Substitutions in a minibinder against an orphan protein from Ferrimonas

The target is an orphan protein from Ferrimonas: MKRLITTMCLLLLALPCWSHRYHFGMTQMSLSADGTSLEVVHRYNANDMSQALALQADEGFEDNEARLRAYLNQHFVVLDNDDRVIAPQWVGQESDVRDLWIYQELPLTERLRAQFSQGVRVGVTLLFELEPSQVNTLTLQSHGTLQTWQLDRRQPAATVQLKRH

The starting minibinder: MELSTEERMRRWREKFLRLFGGGDDDDFEKFRRKYHHERSNDEALRKFLRALAGSDNAAILLALLRR

Predicted complex (target, then binder):
Amino acid sequence: MKRLITTMCLLLLALPCWSHRYHFGMTQMSLSADGTSLEVVHRYNANDMSQALALQADEGFEDNEARLRAYLNQHFVVLDNDDRVIAPQWVGQESDVRDLWIYQELPLTERLRAQFSQGVRVGVTLLFELEPSQVNTLTLQSHGTLQTWQLDRRQPAATVQLKRH
Amino acid sequence: MELSTEERMRRWREKFLRLFGGGDDDDFEKFRRKYHHERSNDEALRKFLRALAGSDNAAILLALLRR
Repeated sequence: MKRLITTMCLLLLALPCWSHRYHFGMTQMSLSADGTSLEVVHRYNANDMSQALALQADEGFEDNEARLRAYLNQHFVVLDNDDRVIAPQWVGQESDVRDLWIYQELPLTERLRAQFSQGVRVGVTLLFELEPSQVNTLTLQSHGTLQTWQLDRRQPAATVQLKRH
Repeated sequence: MELSTEERMRRWREKFLRLFGGGDDDDFEKFRRKYHHERSNDEALRKFLRALAGSDNAAILLALLRR
């Protein structure tokens, strides 16, 4: 009897140690209302992004846009079917106390539409170099459908295909 | 009708928030539970890494390989 109670107490003390915490990021791609572009929104922890960019304590993202754009070029990568980089257009960025918001666009030319119809590879590796437990959710919203992927260091990329309408 | 950059950012952020809610960790976790996620596989990973090795994205490869 007494040994069973002691065992239960030890198990209860161990419960918090089993909890595993992840860092989460989000990248949404969505077809524009007129179907002429893919709208891209990134939401990532602002403090983590400041650390990734090696910003000083008194520096903001607006003063370091070139460094931020270079980071996105390395960590949000779209490859066509010939493994060539498709570069998104920069739209802007803004931050609040918690999150950095980054906005990009992929104009859907005839060529790019064909590439996405066949499927392109998309890598989303923001903060993987800093946070071993980082998980980046990639979504694609088009024509009333939603596709999602959970990406991490072991699986940093997905094949993304625009479904036919 | 031409939209300013600020208005496009506002509309796109609102679209994002309609999908994911108010943006706290509980809303994000509810999203993950609600939607099934597509599988990434080893072939997609291998193609991605091979393509990066042939490009200027070596920093990503180095970060992934250091672990």

The structures and binding effects described here may be plausible, but all are computed rather than measured.

Trial 1. The binder's last residue, Arg67, hydrogen-bonds to the backbone of target Glu129 and rests against target Arg153, a like charge. What is the likely effect of tyrosine in place of Arg67?

Prediction: Likely no real change, so the starting design remains the running best. Tyrosine lies against target Arg153 and Arg154. Relief from charge repulsion may roughly offset the lost hydrogen bond.

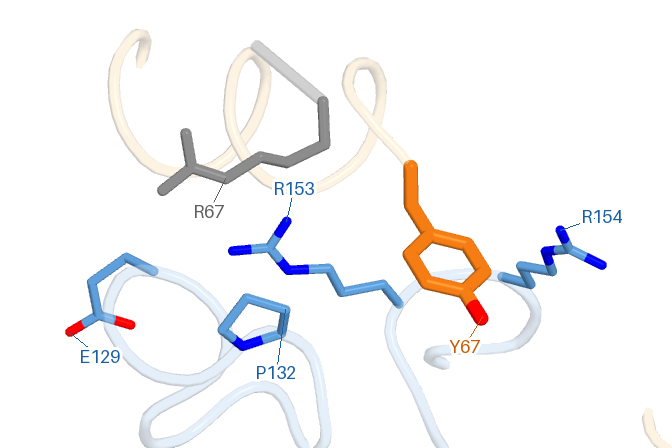
Tyrosine (orange) in place of binder Arg67 (gray), with target Glu129, Pro132, Arg153 and Arg154 in blue. Only one of the repeated predictions is pictured each time, with dashes for its possible hydrogen bonds; the text goes by what most predictions agree on, which may be fewer bonds.

Trial 2. Binder Arg8, in helix 1, forms a salt bridge with target Glu105, while binder Asp42, in helix 3, only grazes target Gln155. Can one put valine in place of Arg8 and proline in place of Asp42 without losing predicted binding?

Prediction: No, binding likely drops sharply, and both substitutions are discarded. The variant cannot be placed reliably on the target. Valine cannot form the salt bridge, and proline can disturb a helix, so either or both could be responsible.

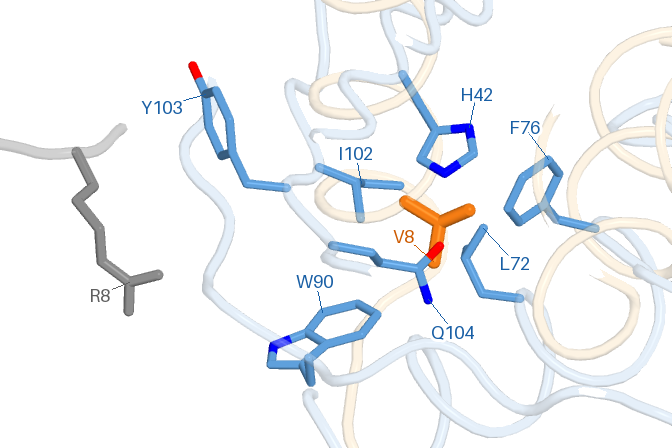
Valine in place of binder Arg8, overlaid on the earlier pose, with target residues including Trp90, Ile102, Tyr103 and Gln104.

Trial 3. Binder Ser40, in a loop, touches target Gln155 and hydrogen-bonds to the backbone of target Ala157. Binder Ala63, in helix 4, has no consistent partner. Do proline in place of Ser40 and methionine in place of Ala63 together help or harm binding?

Prediction: They are expected to help, and both enter the running best. Proline keeps the Gln155 contact but gives up the hydrogen bond, while methionine reaches target Phe128, Glu129 and Arg153. Binder Ala51 switches from target Asp83 to Leu79, and binder Leu64 picks up target Pro156. Proline may stiffen the loop and methionine may cover surface beyond alanine's reach, but their contributions cannot be separated.

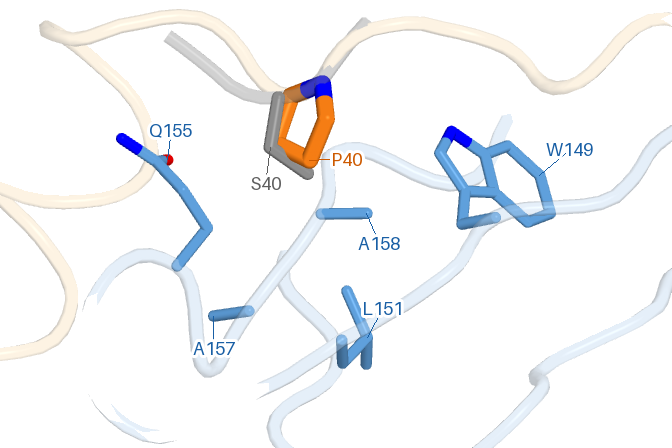
Proline in place of binder Ser40, with target Trp149, Leu151, Gln155, Ala157 and Ala158.

Trial 4. In the running best, binder Arg8 leans on target Val91 as well as pairing with target Glu105. Does histidine in place of Arg8 reduce the binder's predicted affinity?

Prediction: Yes, computed affinity falls greatly, and arginine stays. No dependable bound arrangement emerges. Histidine is shorter and mostly uncharged at neutral pH, so it probably cannot sustain the salt bridge. A need for a long, positive side chain here would also fit trial 2.

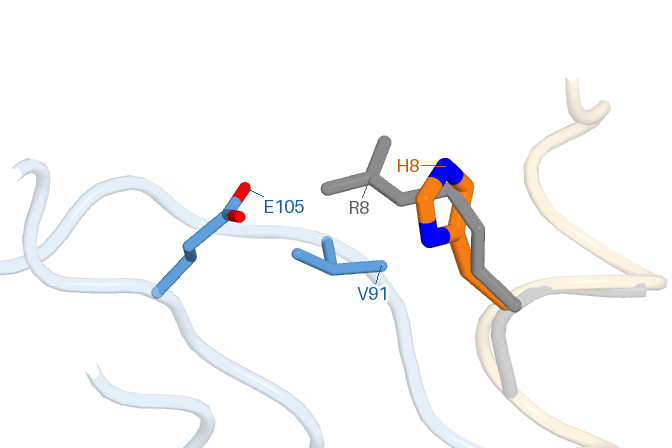
Histidine in place of binder Arg8, with target Val91 and Glu105.

Trial 5. Binder Phe28, in helix 2, sits against target Phe24 and Met26. How does the variant with tryptophan in place of Phe28 bind compared with the running best?

Prediction: It is expected to bind about as well, and phenylalanine stays. Tryptophan keeps both contacts, reaches target Val135 and hydrogen-bonds to target Thr137. The site seems to have room for the larger ring, but the added contacts bring no clear advantage.

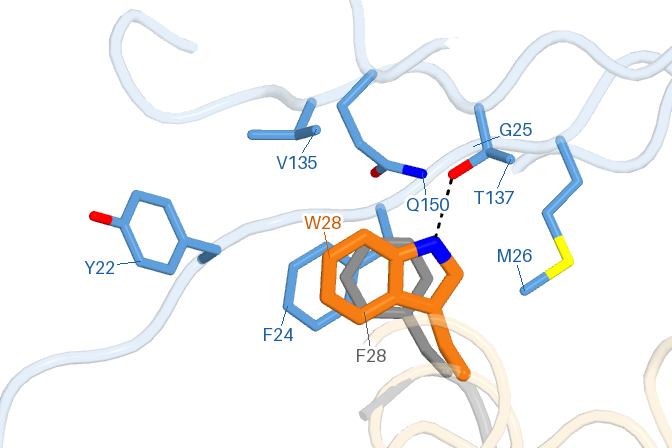
Tryptophan in place of binder Phe28, with target residues including Phe24, Met26, Val135 and Thr137.

Trial 6. Binder Arg13, in helix 1, forms a salt bridge with target Glu94 and lies against target Trp101 and Tyr103, hydrogen-bonding to the latter. Binder Lys47, in helix 3, touches the similarly charged target Arg121. What is the likely effect of tyrosine in place of Arg13 with methionine in place of Lys47?

Prediction: Likely a large loss in binding, so neither is kept. The variant's position on the target becomes uncertain. Losing the Glu94 salt bridge may outweigh any relief of repulsion near Arg121, although neither substitution is tested alone.

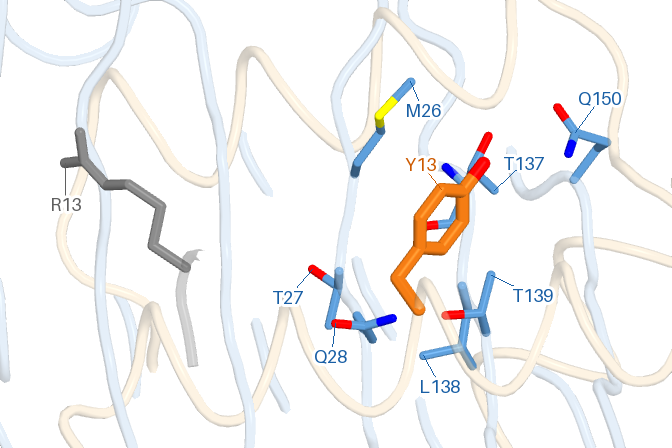
Tyrosine in place of binder Arg13, overlaid on the earlier pose, with target residues including Met26, Gln28, Thr137 and Thr139.

Trial 7. Binder Ile60, in helix 4, contacts target Gln74 and His75. Can one put leucine in place of Ile60 without losing predicted binding?

Prediction: Yes, binding is expected to improve, and Leu60 joins the running best. It keeps target His75 and trades Gln74 for Thr125, while binder Lys47 gains a salt bridge with target Asp83. Leucine branches farther from the backbone than isoleucine, which may suit both the helix and the shape of this patch.

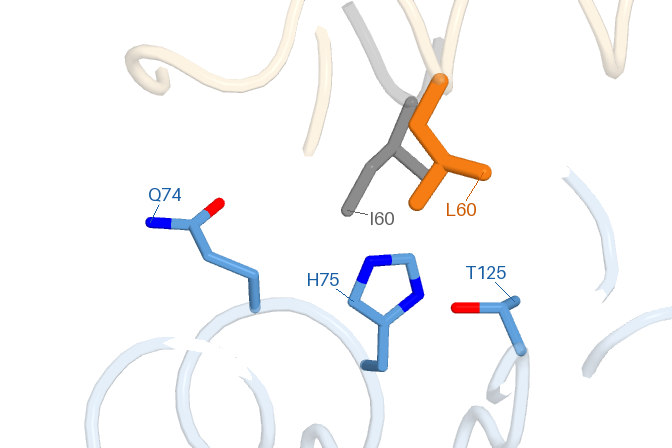
Leucine in place of binder Ile60, with target Gln74, His75 and Thr125.

Trial 8. Binder Phe28 now rests only on target Phe24. Plainly, does proline in place of Phe28 help or harm binding?

Prediction: Neither, really, as computed, and the running best is unchanged. Proline still meets Phe24. Binder Asp26 gains a salt bridge with target Arg98, but binder Gly22 loses its backbone hydrogen bond to target Arg43, and binder Phe31 and His37 lose packing against target Thr139 and Thr148, respectively. Together with trial 5, this suggests that side-chain size matters little at position 28.

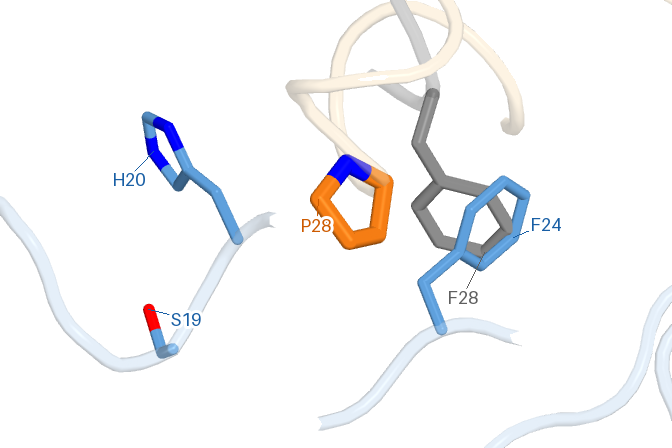
Proline in place of binder Phe28, with the old binder overlaid on the new pose and target Ser19, His20 and Phe24 drawn.

Trial 9. Binder His37, in the loop after helix 2, nestles against target Thr148 and Gln150 and hydrogen-bonds to both. Does glycine in place of His37 reduce the binder's predicted affinity?

Prediction: Yes, modelled affinity drops steeply, so histidine is retained. Glycine only brushes target Thr148 and Trp149. Binder Gly22 loses its bond to target Arg43, and binder Arg67 comes near the positive target Arg154. Removing the ring's hydrogen bonds while making the backbone more flexible probably loosens an important anchor.

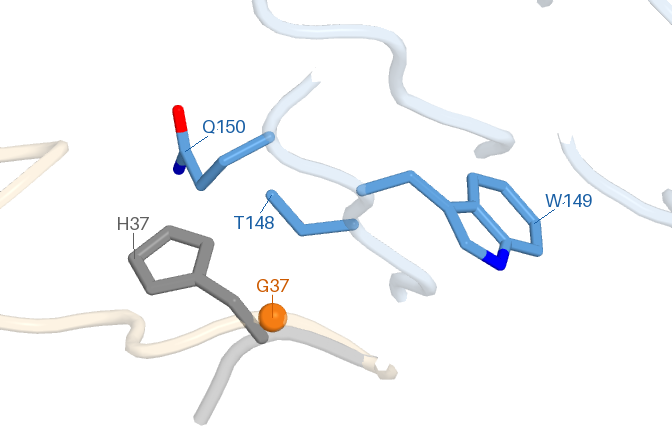
Glycine in place of binder His37, with target Thr148, Trp149 and Gln150.

Trial 10. Binder Leu17, in helix 1, lies against target Trp101. How does the variant with aspartate in place of Leu17 bind compared with the running best?

Prediction: Its computed binding is much the same, and leucine stays. Aspartate scarcely reaches Trp101, and the bond from binder Gly22 to target Arg43 disappears. Neither that bond nor the leucine contact seems essential, and position 17 may be exposed enough to keep a charge in water.

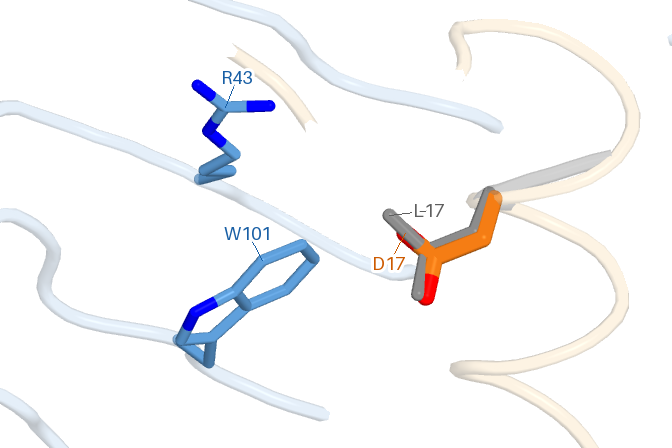
Aspartate in place of binder Leu17, with target Arg43 and Trp101.

Trial 11. Binder Asp24, in a loop, makes glancing contact with target Arg98, while binder His37 hydrogen-bonds to target Thr148 and Gln150. What is the likely effect of tryptophan in place of Asp24 with serine in place of His37?

Prediction: Likely a large loss in binding, and the pair is dropped. The modelled complex is too uncertain to interpret. Serine may be too short to replace histidine's bonds, in keeping with trial 9, but the bulky tryptophan could also contribute.

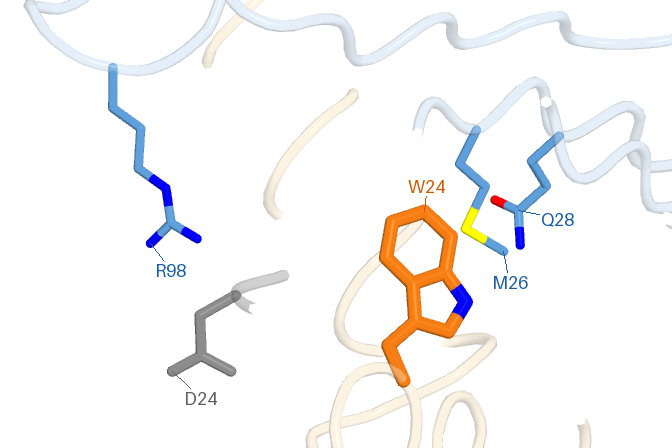
Tryptophan in place of binder Asp24, overlaid on the earlier pose, with target Met26, Gln28 and Arg98.

Trial 12. Binder Leu64, in helix 4, fits against target Arg153 and Pro156. Can one put methionine in place of Leu64 without losing predicted binding?

Prediction: No, binding likely drops, and leucine remains. Methionine keeps target Pro156 but exchanges Arg153 for Thr125. Binder Met63 also loses target Phe128, binder Lys47 its salt bridge with target Asp83, and binder Gly22 its bond to target Arg43. The branched leucine may seat this helix better than the more flexible methionine.

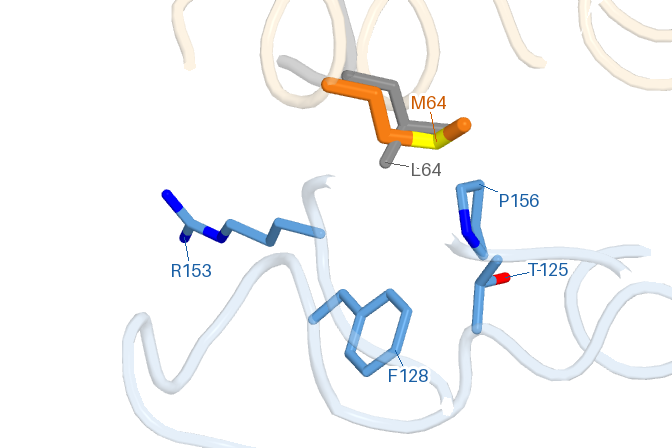
Methionine in place of binder Leu64, with target Thr125, Phe128, Arg153 and Pro156.

Trial 13. In the binder's helix 1, Met9 lies across target Gly92, Gln93, Glu94 and Tyr103, and Leu17 touches target Trp101. Do phenylalanine in place of Met9 and isoleucine in place of Leu17 together help or harm binding?

Prediction: They are expected to harm it greatly, and neither is carried forward. No convincing docked position is found. Since position 17 tolerates aspartate, suspicion falls more on the rigid phenylalanine, which may not fit along the target strand as methionine does. The trial does not isolate it, however.

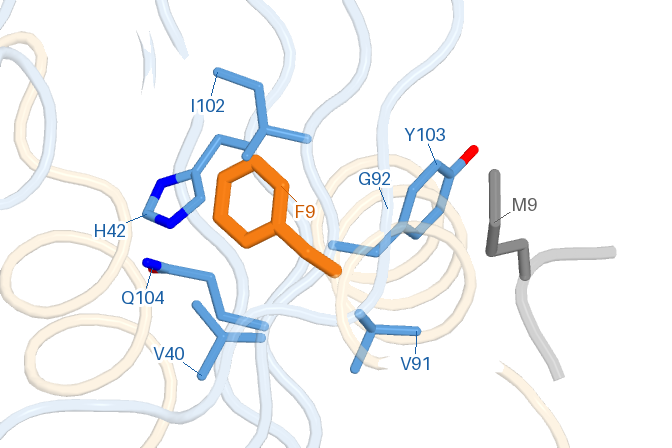
Phenylalanine in place of binder Met9, overlaid on the earlier pose, with target residues including Val91, Gly92 and Tyr103.

Trial 14. Binder Arg13 pairs with target Glu94 beside target Trp101 and Tyr103, and binder Phe20, farther along helix 1, contacts target Met26. Does leucine in place of Arg13, with valine in place of Phe20, reduce predicted affinity?

Prediction: Yes, expected affinity falls severely, and the running best stands. The variant has no trustworthy placement. As in trial 6, arginine's salt bridge is removed, which suggests that it matters, but valine may also leave a gap over Met26.

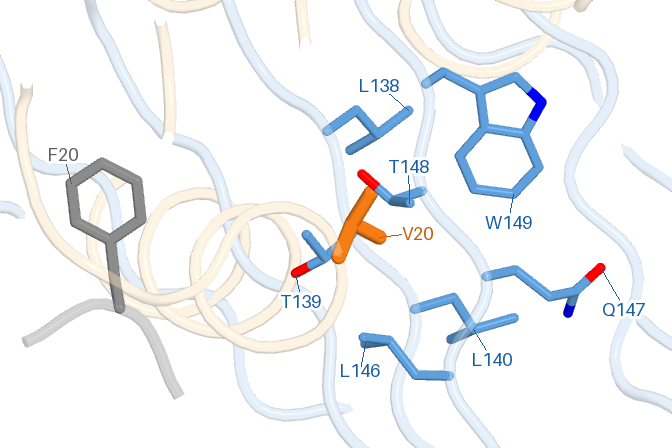
Valine in place of binder Phe20, overlaid on the earlier pose, with target residues including Thr139, Leu146 and Thr148.

Trial 15. Binder Phe48, in helix 3, sits among target Val77, Gly123, Thr125, Pro156 and Ala157. How does the variant with glutamate in place of Phe48 bind compared with the running best?

Prediction: It is expected to bind far more weakly and is set aside. Glutamate makes no lasting contact, and the binder shifts. Its His37 loses hold of target Thr148, which its Tyr35 now touches, and its Arg32 meets target Phe24. Burying a charge in the largely nonpolar patch is probably too costly.

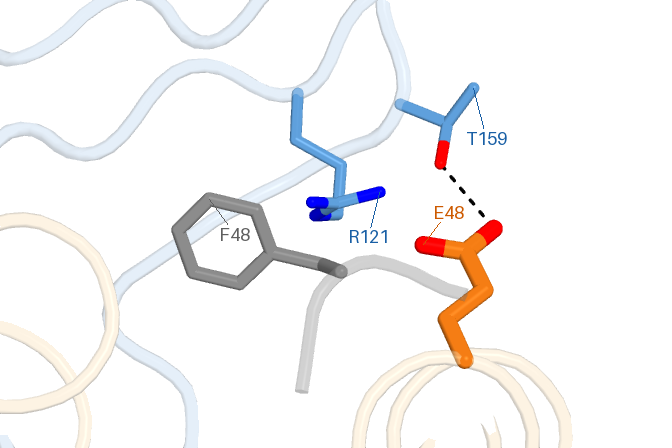
Glutamate in place of binder Phe48, with the old binder overlaid on the new pose and target Arg121 and Thr159 drawn.

Trial 16. Binder Phe16, in helix 1, contacts Met26, Gln28, Val41, Arg43 and Trp101 on the target's strands. What is the likely effect of methionine in place of Phe16?

Prediction: Likely a gain in binding, and Met16 enters the running best. It keeps all these partners and adds a backbone hydrogen bond with target Gln28, although binder Lys15 loses its hydrogen bond to target Ser30 and binder Phe31 leaves target Thr139. A slimmer, flexible side chain may let the helix settle more snugly.

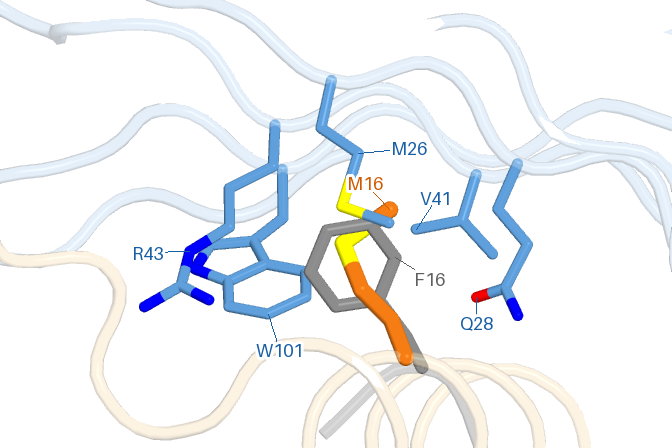
Methionine in place of binder Phe16, with target Met26, Gln28, Val41, Arg43 and Trp101.

Trial 17. Binder Phe48 still covers target Val77, Gly123, Thr125, Pro156 and Ala157. Can one put leucine in place of Phe48 without losing predicted binding?

Prediction: No, binding likely drops a great deal, so phenylalanine stays. Leucine finds no stable partner, and the binder sits differently on the target. Charge therefore seems to be only part of the explanation for trial 15: both glutamate and leucine lack the broad, flat ring that this patch appears to need.

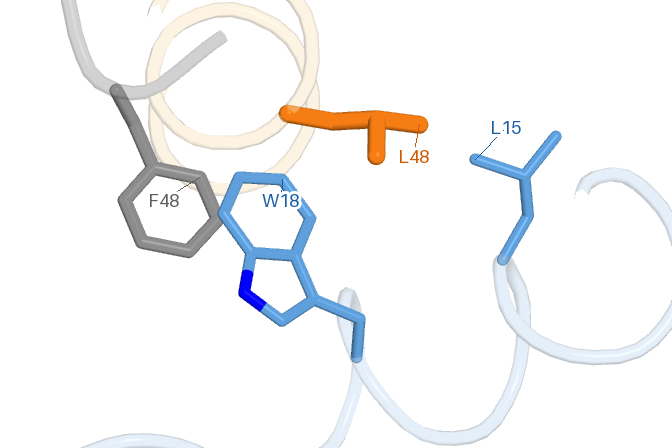
Leucine in place of binder Phe48, with the old binder overlaid on the new pose and target Leu15 and Trp18 drawn.

The overall best design comes from trial 16 and is predicted to bind far better than the start. It has methionine in place of Phe16, proline in place of Ser40, leucine in place of Ile60 and methionine in place of Ala63.

Its sequence: MELSTEERMRRWREKMLRLFGGGDDDDFEKFRRKYHHERPNDEALRKFLRALAGSDNAALLLMLLRR

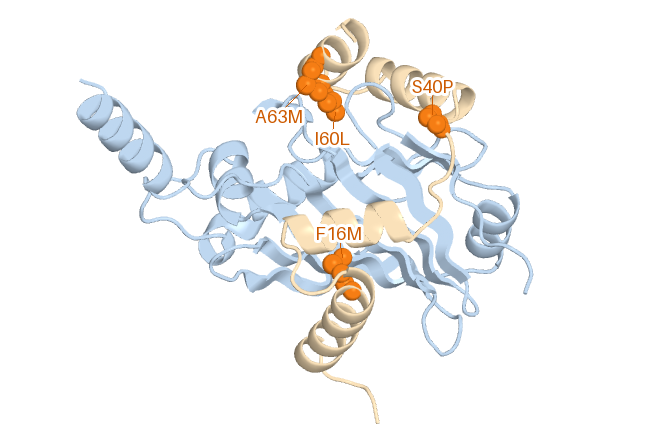
The whole final complex, with the target pale blue, the binder pale orange and the side chains that differ from the start as orange spheres.

Against this target, the predictions most clearly favor a binder with a long, positive Arg8 for target Glu105, a hydrogen-bonding His37 for target Thr148 and Gln150, and an aromatic Phe48 for the patch around target Gly123 and Pro156. They also support keeping binder Met9 and Arg13 near target Glu94 and Tyr103, though only through paired substitutions.

At the binder's other nonpolar contacts, the predictions favor particular shapes: flexible methionine at 16, and leucine at 60 and 64. Binder Pro40 and Met63 are favored as a pair, while positions 17 and 28 accept quite different side chains without benefit. The changes to avoid are those that remove helix 1's salt bridges, strip the hydrogen bonds from position 37, or replace the ring at 48 with a charged or smaller side chain.